Designing a minibinder against an Elapidae Kazal-like protein

The target is a Kazal-like domain-containing protein from Elapidae, or possibly one domain of it.

Target sequence: PFLIEASCKNYIAISALWSPVCGTDEKTYSNKCFLCLRNHNRETDIKLIFEDEYCKNYPSKICTLEYRAHCGSDGKTYSNRCAFCNAYIKSGRKLRLRYFGQCVKFEDAED

Starting binder sequence: DLDPVIDRSTELTKQIAAMGGMKLLRKRAKEFRKEMAGVSPKYIGYVLRFFLALLERVHEELKAQ

Predicted starting complex, target first:
């Protein structure tokens, strides 16, 4: 980045336009610098979601029925954490959590 | 207070991506980076607010298509 020195400094948000990360607050940030800025601004300790830790109690045959969409790196929308995490394990731990919410059907692959 | 700027910037960027607008956004962001060259890091709050305005403009342009 031309004005930004480190990924968790205030500047990288401008140069890394869309590299989404999910925080342990269950919010999506357009990049990890915005998460770092949130933590600094609010004096919080929101961490990046680590799929291995997020899904440590899965697979599970019994899931809650709460709907909280998870968009996977495979382009599929998972209805909740349980569905996403079961798929994560089934994928051999290769599936990534891209962002919270339904996957967007119209997005071009160009990045 | 940067919280609203962070929240709106993240949501607008997601919306722009969903509308297939990342190519346009990258083009405008290249121009933005040139305009912000040499701005002191202590003014990051102003830079982020200008960035949000850029996101809003790109979003409106995409909606007009």
């Amino acid at each position: 980045p031309f004005l930004i020195e480190a990924s968790c400094k205030n500047y990288i948000a401008i140069s890394a336009l869309w590299s989404p990360v999910c925080g342990t607050d269950e919010k999506t940030y357009s990049n990890k610098c915005f998460l770092c800025l949130r933590n600094h601004n609010r004096e919080t300790d929101i961490k990046l979601i680590f799929e291995d830790e997020y899904c440590k109690n899965y697979p599970s045959k019994i899931c809650t029925l709460e709907y909280r969409a998870h968009c996977g790196s495979d382009g599929k929308t998972y209805s909740n954490r349980c569905a996403f995490c079961n798929a994560y394990i089934k994928s051999g731990r290769k599936l990534r959590l891209r962002y919270f919410g339904q996957c967007v059907k119209f997005e071009d692959a160009e990045d | 207070d940067l919280d609203p700027v962070i929240d709106r910037s993240t949501e607008l960027t997601k919306q722009i991506a969903a509308m297939g607008g990342m190519k346009l956004l990258r083009k405008r962001a290249k121009e933005f980076r040139k305009e912000m060259a040499g701005v002191s890091p202590k003014y990051i709050g102003y830079v982020l607010r200008f960035f949000l305005a850029l996101l809003e403009r790109v979003h409106e342009e995409l909606k007009a298509q």

Every structure and binding outcome here is a computed prediction, with no experimental measurement behind it.

Round 1. M22I/R33E/P41K leaves predicted binding about the same. Binder M22, in helix 2, rests against target L17 and W18, whereas the shorter, branched isoleucine keeps only W18. Binder position 33 trades a faint contact with target I14 for one with I12, and loop position 41 loses its light touch on target Y11. These contacts appear to matter little at this stage, and the starting design remains the parent.

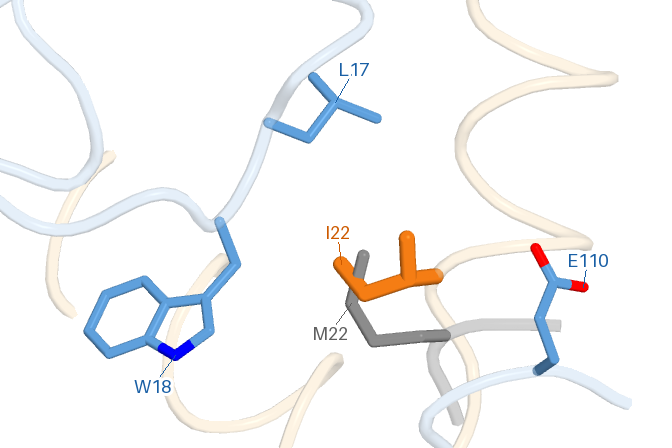
M22I beside target L17, W18 and E110, with the old side chain gray, the new one orange and target residues blue. These views use one predicted model apiece and draw its polar contacts as dashes; the description keeps to bonds found in a majority of the models.

Round 2. K23E/R33Q/A37Y brings no appreciable change in predicted binding. Binder positions 23 and 37 have no lasting contact with the target before or after, while position 33 goes from grazing target I14 to grazing I12 and A13. Even a charge reversal and a new aromatic ring are tolerated, probably because they lie outside the main interface. The parent is unchanged.

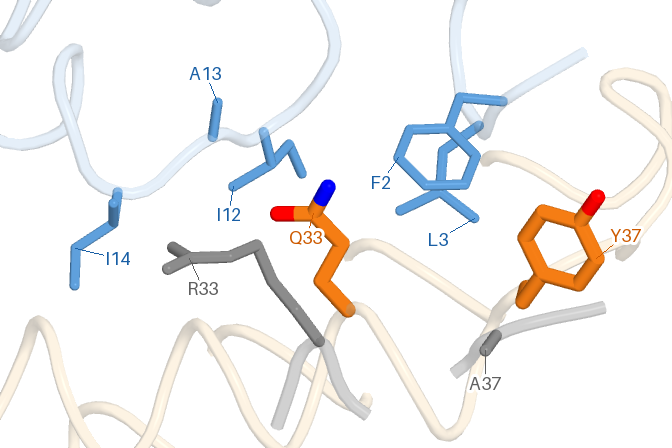
R33Q and A37Y with target F2, L3, I12, A13 and I14.

Round 3. D3E/V47Y gives a predicted loss and is dropped. Binder D3, in helix 1, forms salt bridges with target R38 and R42 and a hydrogen bond to N41, while binder V47 makes no consistent contact. Glutamate keeps the charge but reaches farther, which may disturb this network. However, the variant cannot be placed reliably on the target, and the bulky tyrosine could also be responsible.

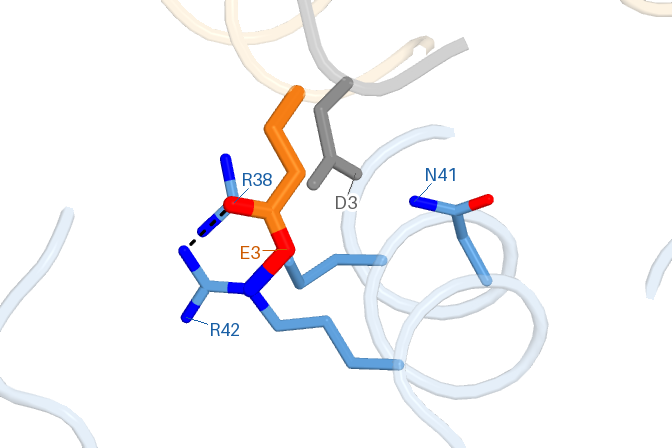
D3E with target R38, N41 and R42.

Round 4. The I6Y/R33W variant is expected to be a weaker binder than the parent. Binder I6 nestles among target Y29, F34, L37 and R38, whereas binder R33 only brushes target I14. A site that suits a compact aliphatic side chain may be too tight for tyrosine, although the new arrangement is too uncertain to show this. Neither edit is kept.

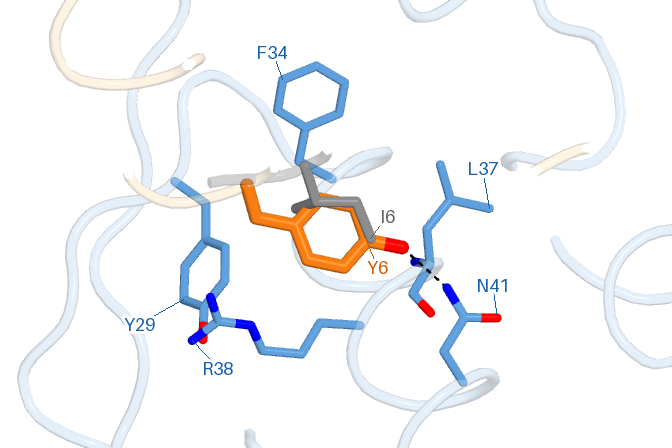
I6Y with target Y29, F34, L37, R38 and N41.

Round 5. D7T/L25Y/L48M is predicted to diminish binding, so the parent stays. In the parent, binder D7 pairs with target R38, binder L25 leans on target L17, and binder L48 skims target A13, F34 and L37. Neutral threonine cannot preserve the salt bridge, which is a plausible cost. Without a dependable model of the new complex, that cost cannot be separated from the effects of replacing the leucines.

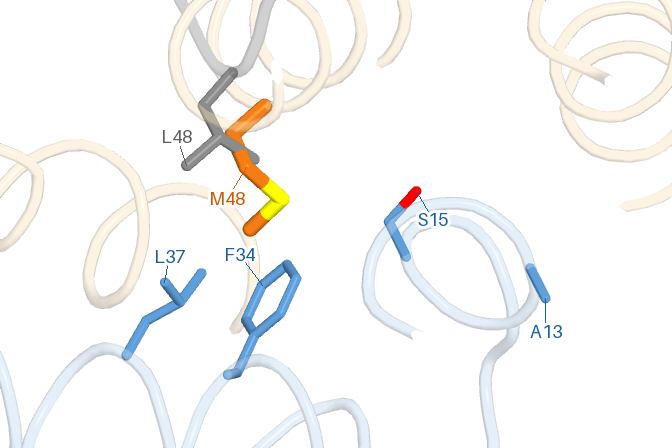
L48M with target A13, S15, F34 and L37.

Round 6. D3E/G20P/M22P produces a predicted loss and is discarded. The edits alter the binder aspartate that engages target R38 and R42, a loop glycine near target D108, and the methionine against target L17 and W18. Proline restricts the backbone and lacks an amide hydrogen, so it may distort the turn into helix 2. The variant's own contacts remain unresolved.

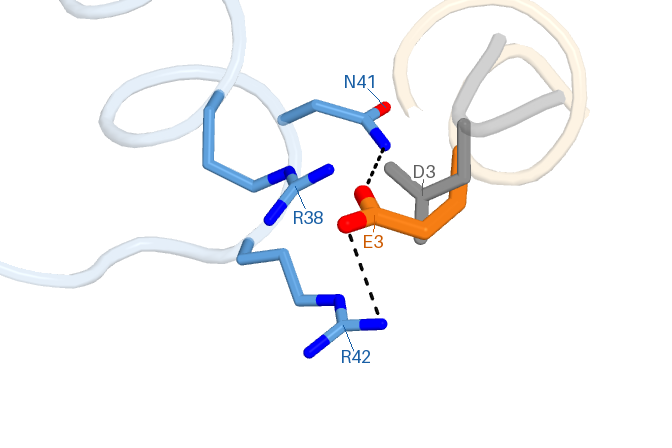
D3E alongside target R38, N41 and R42.

Round 7. With L2M/A17F/L25T, the design is expected to be a weaker binder. Binder L2 and A17 have only glancing contacts, with target N41 and E107 respectively, while binder L25 lies against target L17. Threonine offers less hydrophobic surface there, and phenylalanine may crowd position 17. Both explanations are tentative because no clear binding geometry emerges. The parent is retained.

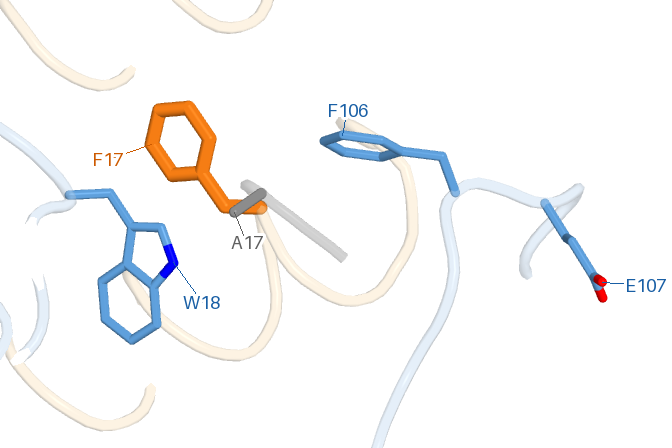
A17F with target W18, F106 and E107.

Round 8. L2Y/F32L is predicted to diminish binding and is set aside. Binder L2 sits at the rim near target N41, and binder F32, in helix 2, meets target I14. Leucine is still hydrophobic but may cover that isoleucine less well than the ring does. The variant's placement is uncertain, and tyrosine at the rim may contribute too.

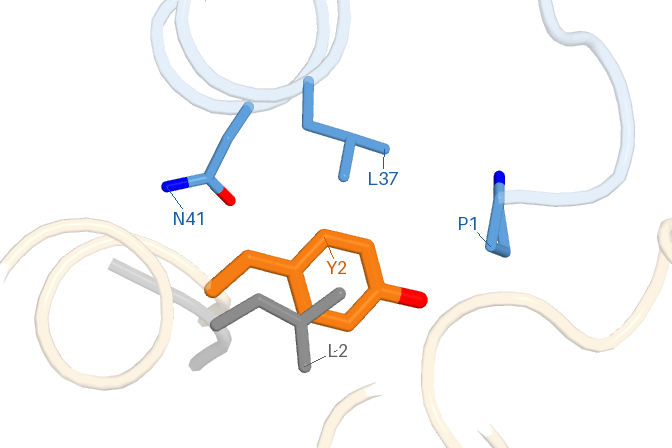
L2Y with target P1, L37 and N41.

Round 9. D7H/K14V results in a predicted loss. Both edits fall in helix 1, where binder D7 forms a salt bridge to target R38 and binder K14 lies against target W18 and Y99. Histidine lacks the negative charge, and valine lacks the long methylene chain that lets lysine line an aromatic ring. Either could matter, but the new contacts cannot be assigned. The parent stands.

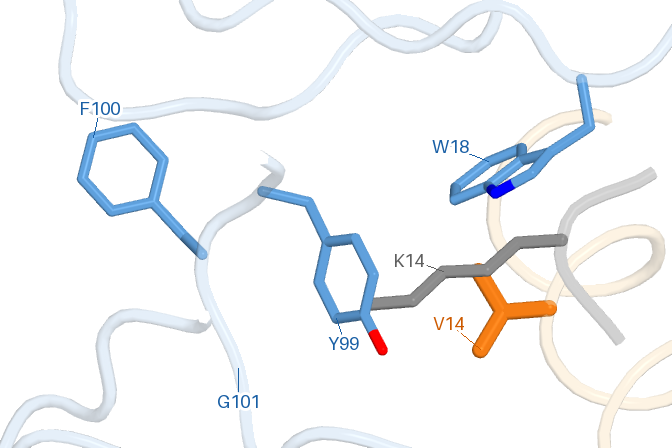
K14V with target W18, Y99, F100 and G101.

Round 10. T10Q/T13I delivers a large predicted gain and becomes the parent. Binder Q10 keeps threonine's contacts with target Y29 and S30, adds F34, and forms hydrogen bonds with S30, including to its backbone. Binder I13 retains target W18 and adds A16 and F34. Glutamine's reach and isoleucine's nonpolar surface plausibly suit this aromatic patch with its accessible backbone, though neither edit is tested alone. The binder also shifts, bringing its A18, L25 and I44 against target F106, A16 and I14 respectively. Meanwhile, binder I6 leaves target F34 and binder R26 leaves target L17.

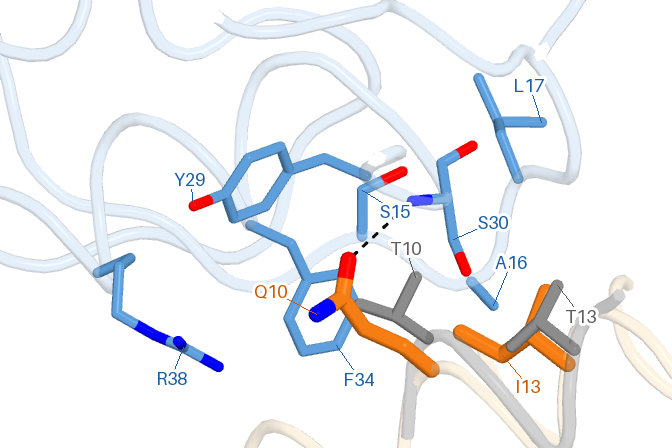
T10Q and T13I with target residues including A16, Y29, S30 and F34.

Round 11. A17L/F51D causes a large predicted loss and is not carried forward. Leucine at binder position 17 keeps target W18 and F106 and adds V104. In helix 3, binder F51 covers target I14 and A16, whereas aspartate contacts A13 and S15 and hydrogen bonds to the backbone of I14 and S15. The binder moves, costing Q10 its packing and a backbone hydrogen bond with target S30, and parting binder I13 from target A16. The new polar bonds apparently cannot repay the lost hydrophobic cover and disturbed fit.

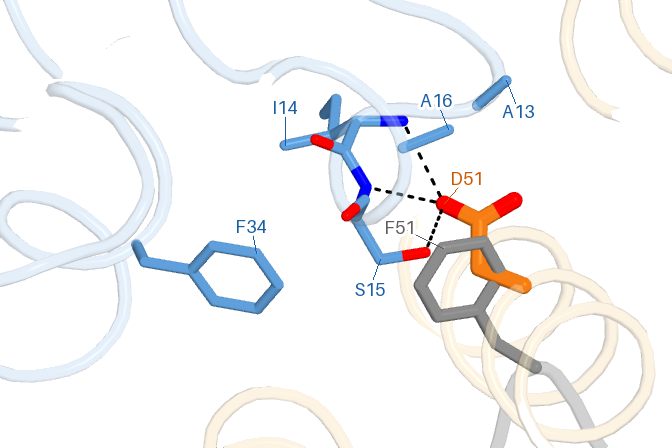
F51D with target A13, I14, S15, A16 and F34.

Round 12. A18K/A29F is predicted to boost binding, and both edits enter the parent. Binder position 18 contacts target F106 as either alanine or lysine. Binder A29 scarcely reaches target A16, but phenylalanine settles against both I14 and A16. Elsewhere, binder M22 gains packing and a backbone hydrogen bond with target D108, binder F51 gains target F34, and binder L48 loses target L37. Filling space beside the target's hydrophobic loop is a plausible explanation, although the lysine may also contribute.

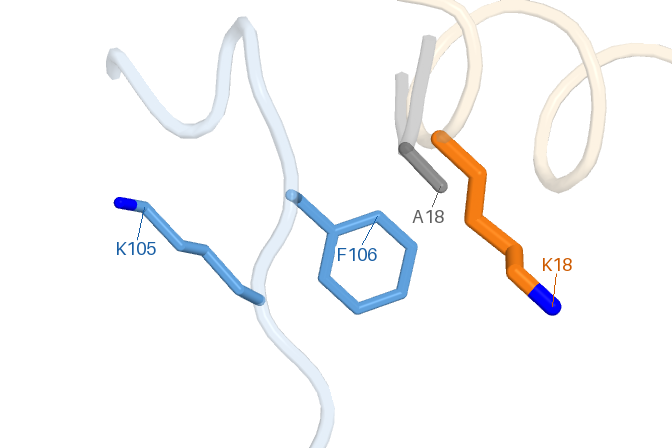
A18K with target K105 and F106.

Round 13. The L24K/F50R/R57E variant is expected to be a stronger binder and takes over as parent. None of these binder positions engages the target consistently, before or after, so direct contacts do not explain the result. Backbone hydrogen bonds to target D108 do appear at binder A17 and G20. Replacing hydrophobic side chains and redistributing charge away from the interface may help indirectly.

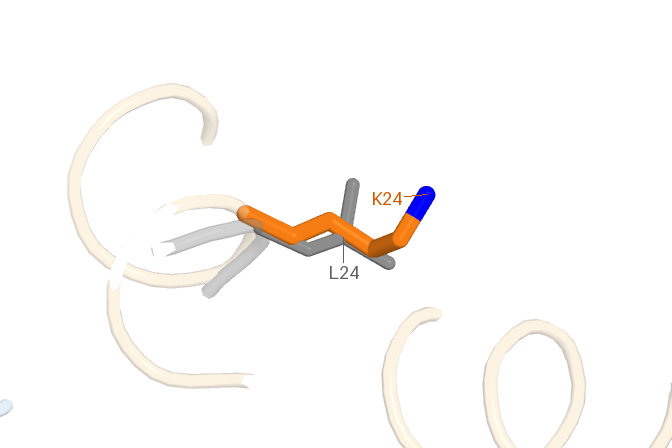
L24K, with no target residue close enough to be drawn.

Round 14. M22I/R33E leads to a predicted loss, leaving the parent in place. Binder I22 preserves the contacts with target D108 but loses L17, and binder E33 gives up arginine's marginal contact with target L3. Also lost are the bond from binder G20 to target D108, the salt bridge from binder R26 to target D111, and binder F29's contact with target S15. The same edits, together with P41K, are neutral in round 1, suggesting that this region tolerates less once it engages target D108.

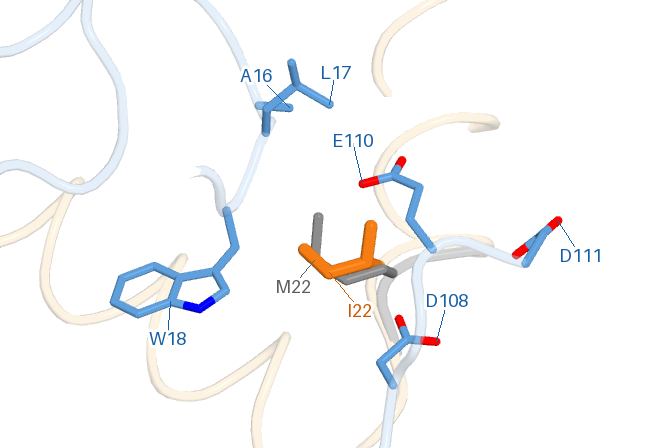
M22I with target A16, L17, W18, D108, E110 and D111.

Round 15. K14L/M19I/G20K is predicted to diminish binding sharply and is rejected. Binder L14 keeps target W18 but loses F106, and binder position 19 no longer brushes target E107. Binder K20 merely grazes that glutamate and forfeits glycine's backbone bond to target D108, perhaps because the turn needs glycine's flexibility. As the binder repositions, it loses the Q10 backbone bond to target S30, the I13 contact with target A16 and the A17 contact with target W18. New contacts with target L17 and Y11 do not appear to compensate.

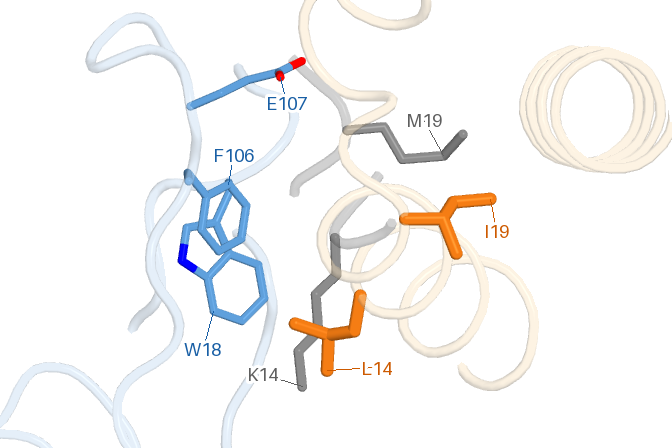
K14L and M19I with target W18, F106 and E107.

Round 16. K14R/A17V yields a large predicted loss, and the parent is kept. Both binder positions still meet target W18 but lose F106, and position 17 also loses its backbone bond to target D108. The binder shifts, loosening its Q10 from target S30 and its I13 from target A16, while binder R33 gains a hydrogen bond to the backbone of target A13. Although the edits look conservative, their extra bulk may not fit beside target W18 and F106.

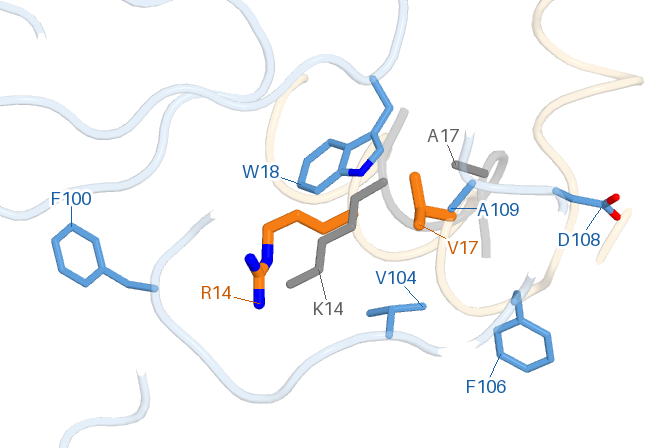
A17V and K14R with target residues including W18, V104, F106 and D108.

The best design overall comes from round 13. It carries T10Q/T13I/A18K/L24K/A29F/F50R/R57E, has a confidently modelled interface, and is expected to be a far stronger binder than the starting design.

Final binder sequence: DLDPVIDRSQELIKQIAKMGGMKKLRKRFKEFRKEMAGVSPKYIGYVLRRFLALLEEVHEELKAQ

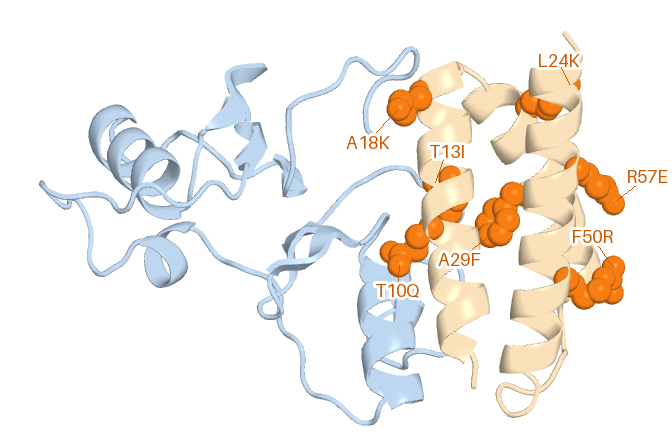
The whole final complex, with the target pale blue, the binder pale orange and side chains that differ from the start as orange spheres.

Against this target, the predictions favor a first helix that combines acidic and hydrophobic contacts. Aspartates at binder positions 3 and 7 face target R38, with position 3 also reaching N41 and R42. Binder I6 supplies compact packing against target L37 and R38. Glutamine at position 10 and isoleucine at 13, favored as a pair, hydrogen bond to target S30 and cover A16, W18 and F34.

The models also favor lysine at binder position 14 and a small alanine at 17 beside target W18 and F106. Glycine at 20 and methionine at 22 suit the turn that bonds to target D108, and binder R26 pairs with target D111. The target loop around I14 and A16 is best covered by aromatic rings at binder positions 29 and 51, supported by aliphatic side chains at 25, 44, 47 and 48. Charged residues suit binder positions 24, 50 and 57, away from the interface.

Because every round combines edits, the cautions about single positions are inferences. The predictions argue against lengthening or neutralizing the binder's interface aspartates, enlarging I6 or A17, replacing K14, G20, M22 or L25, and putting a charge in place of F51.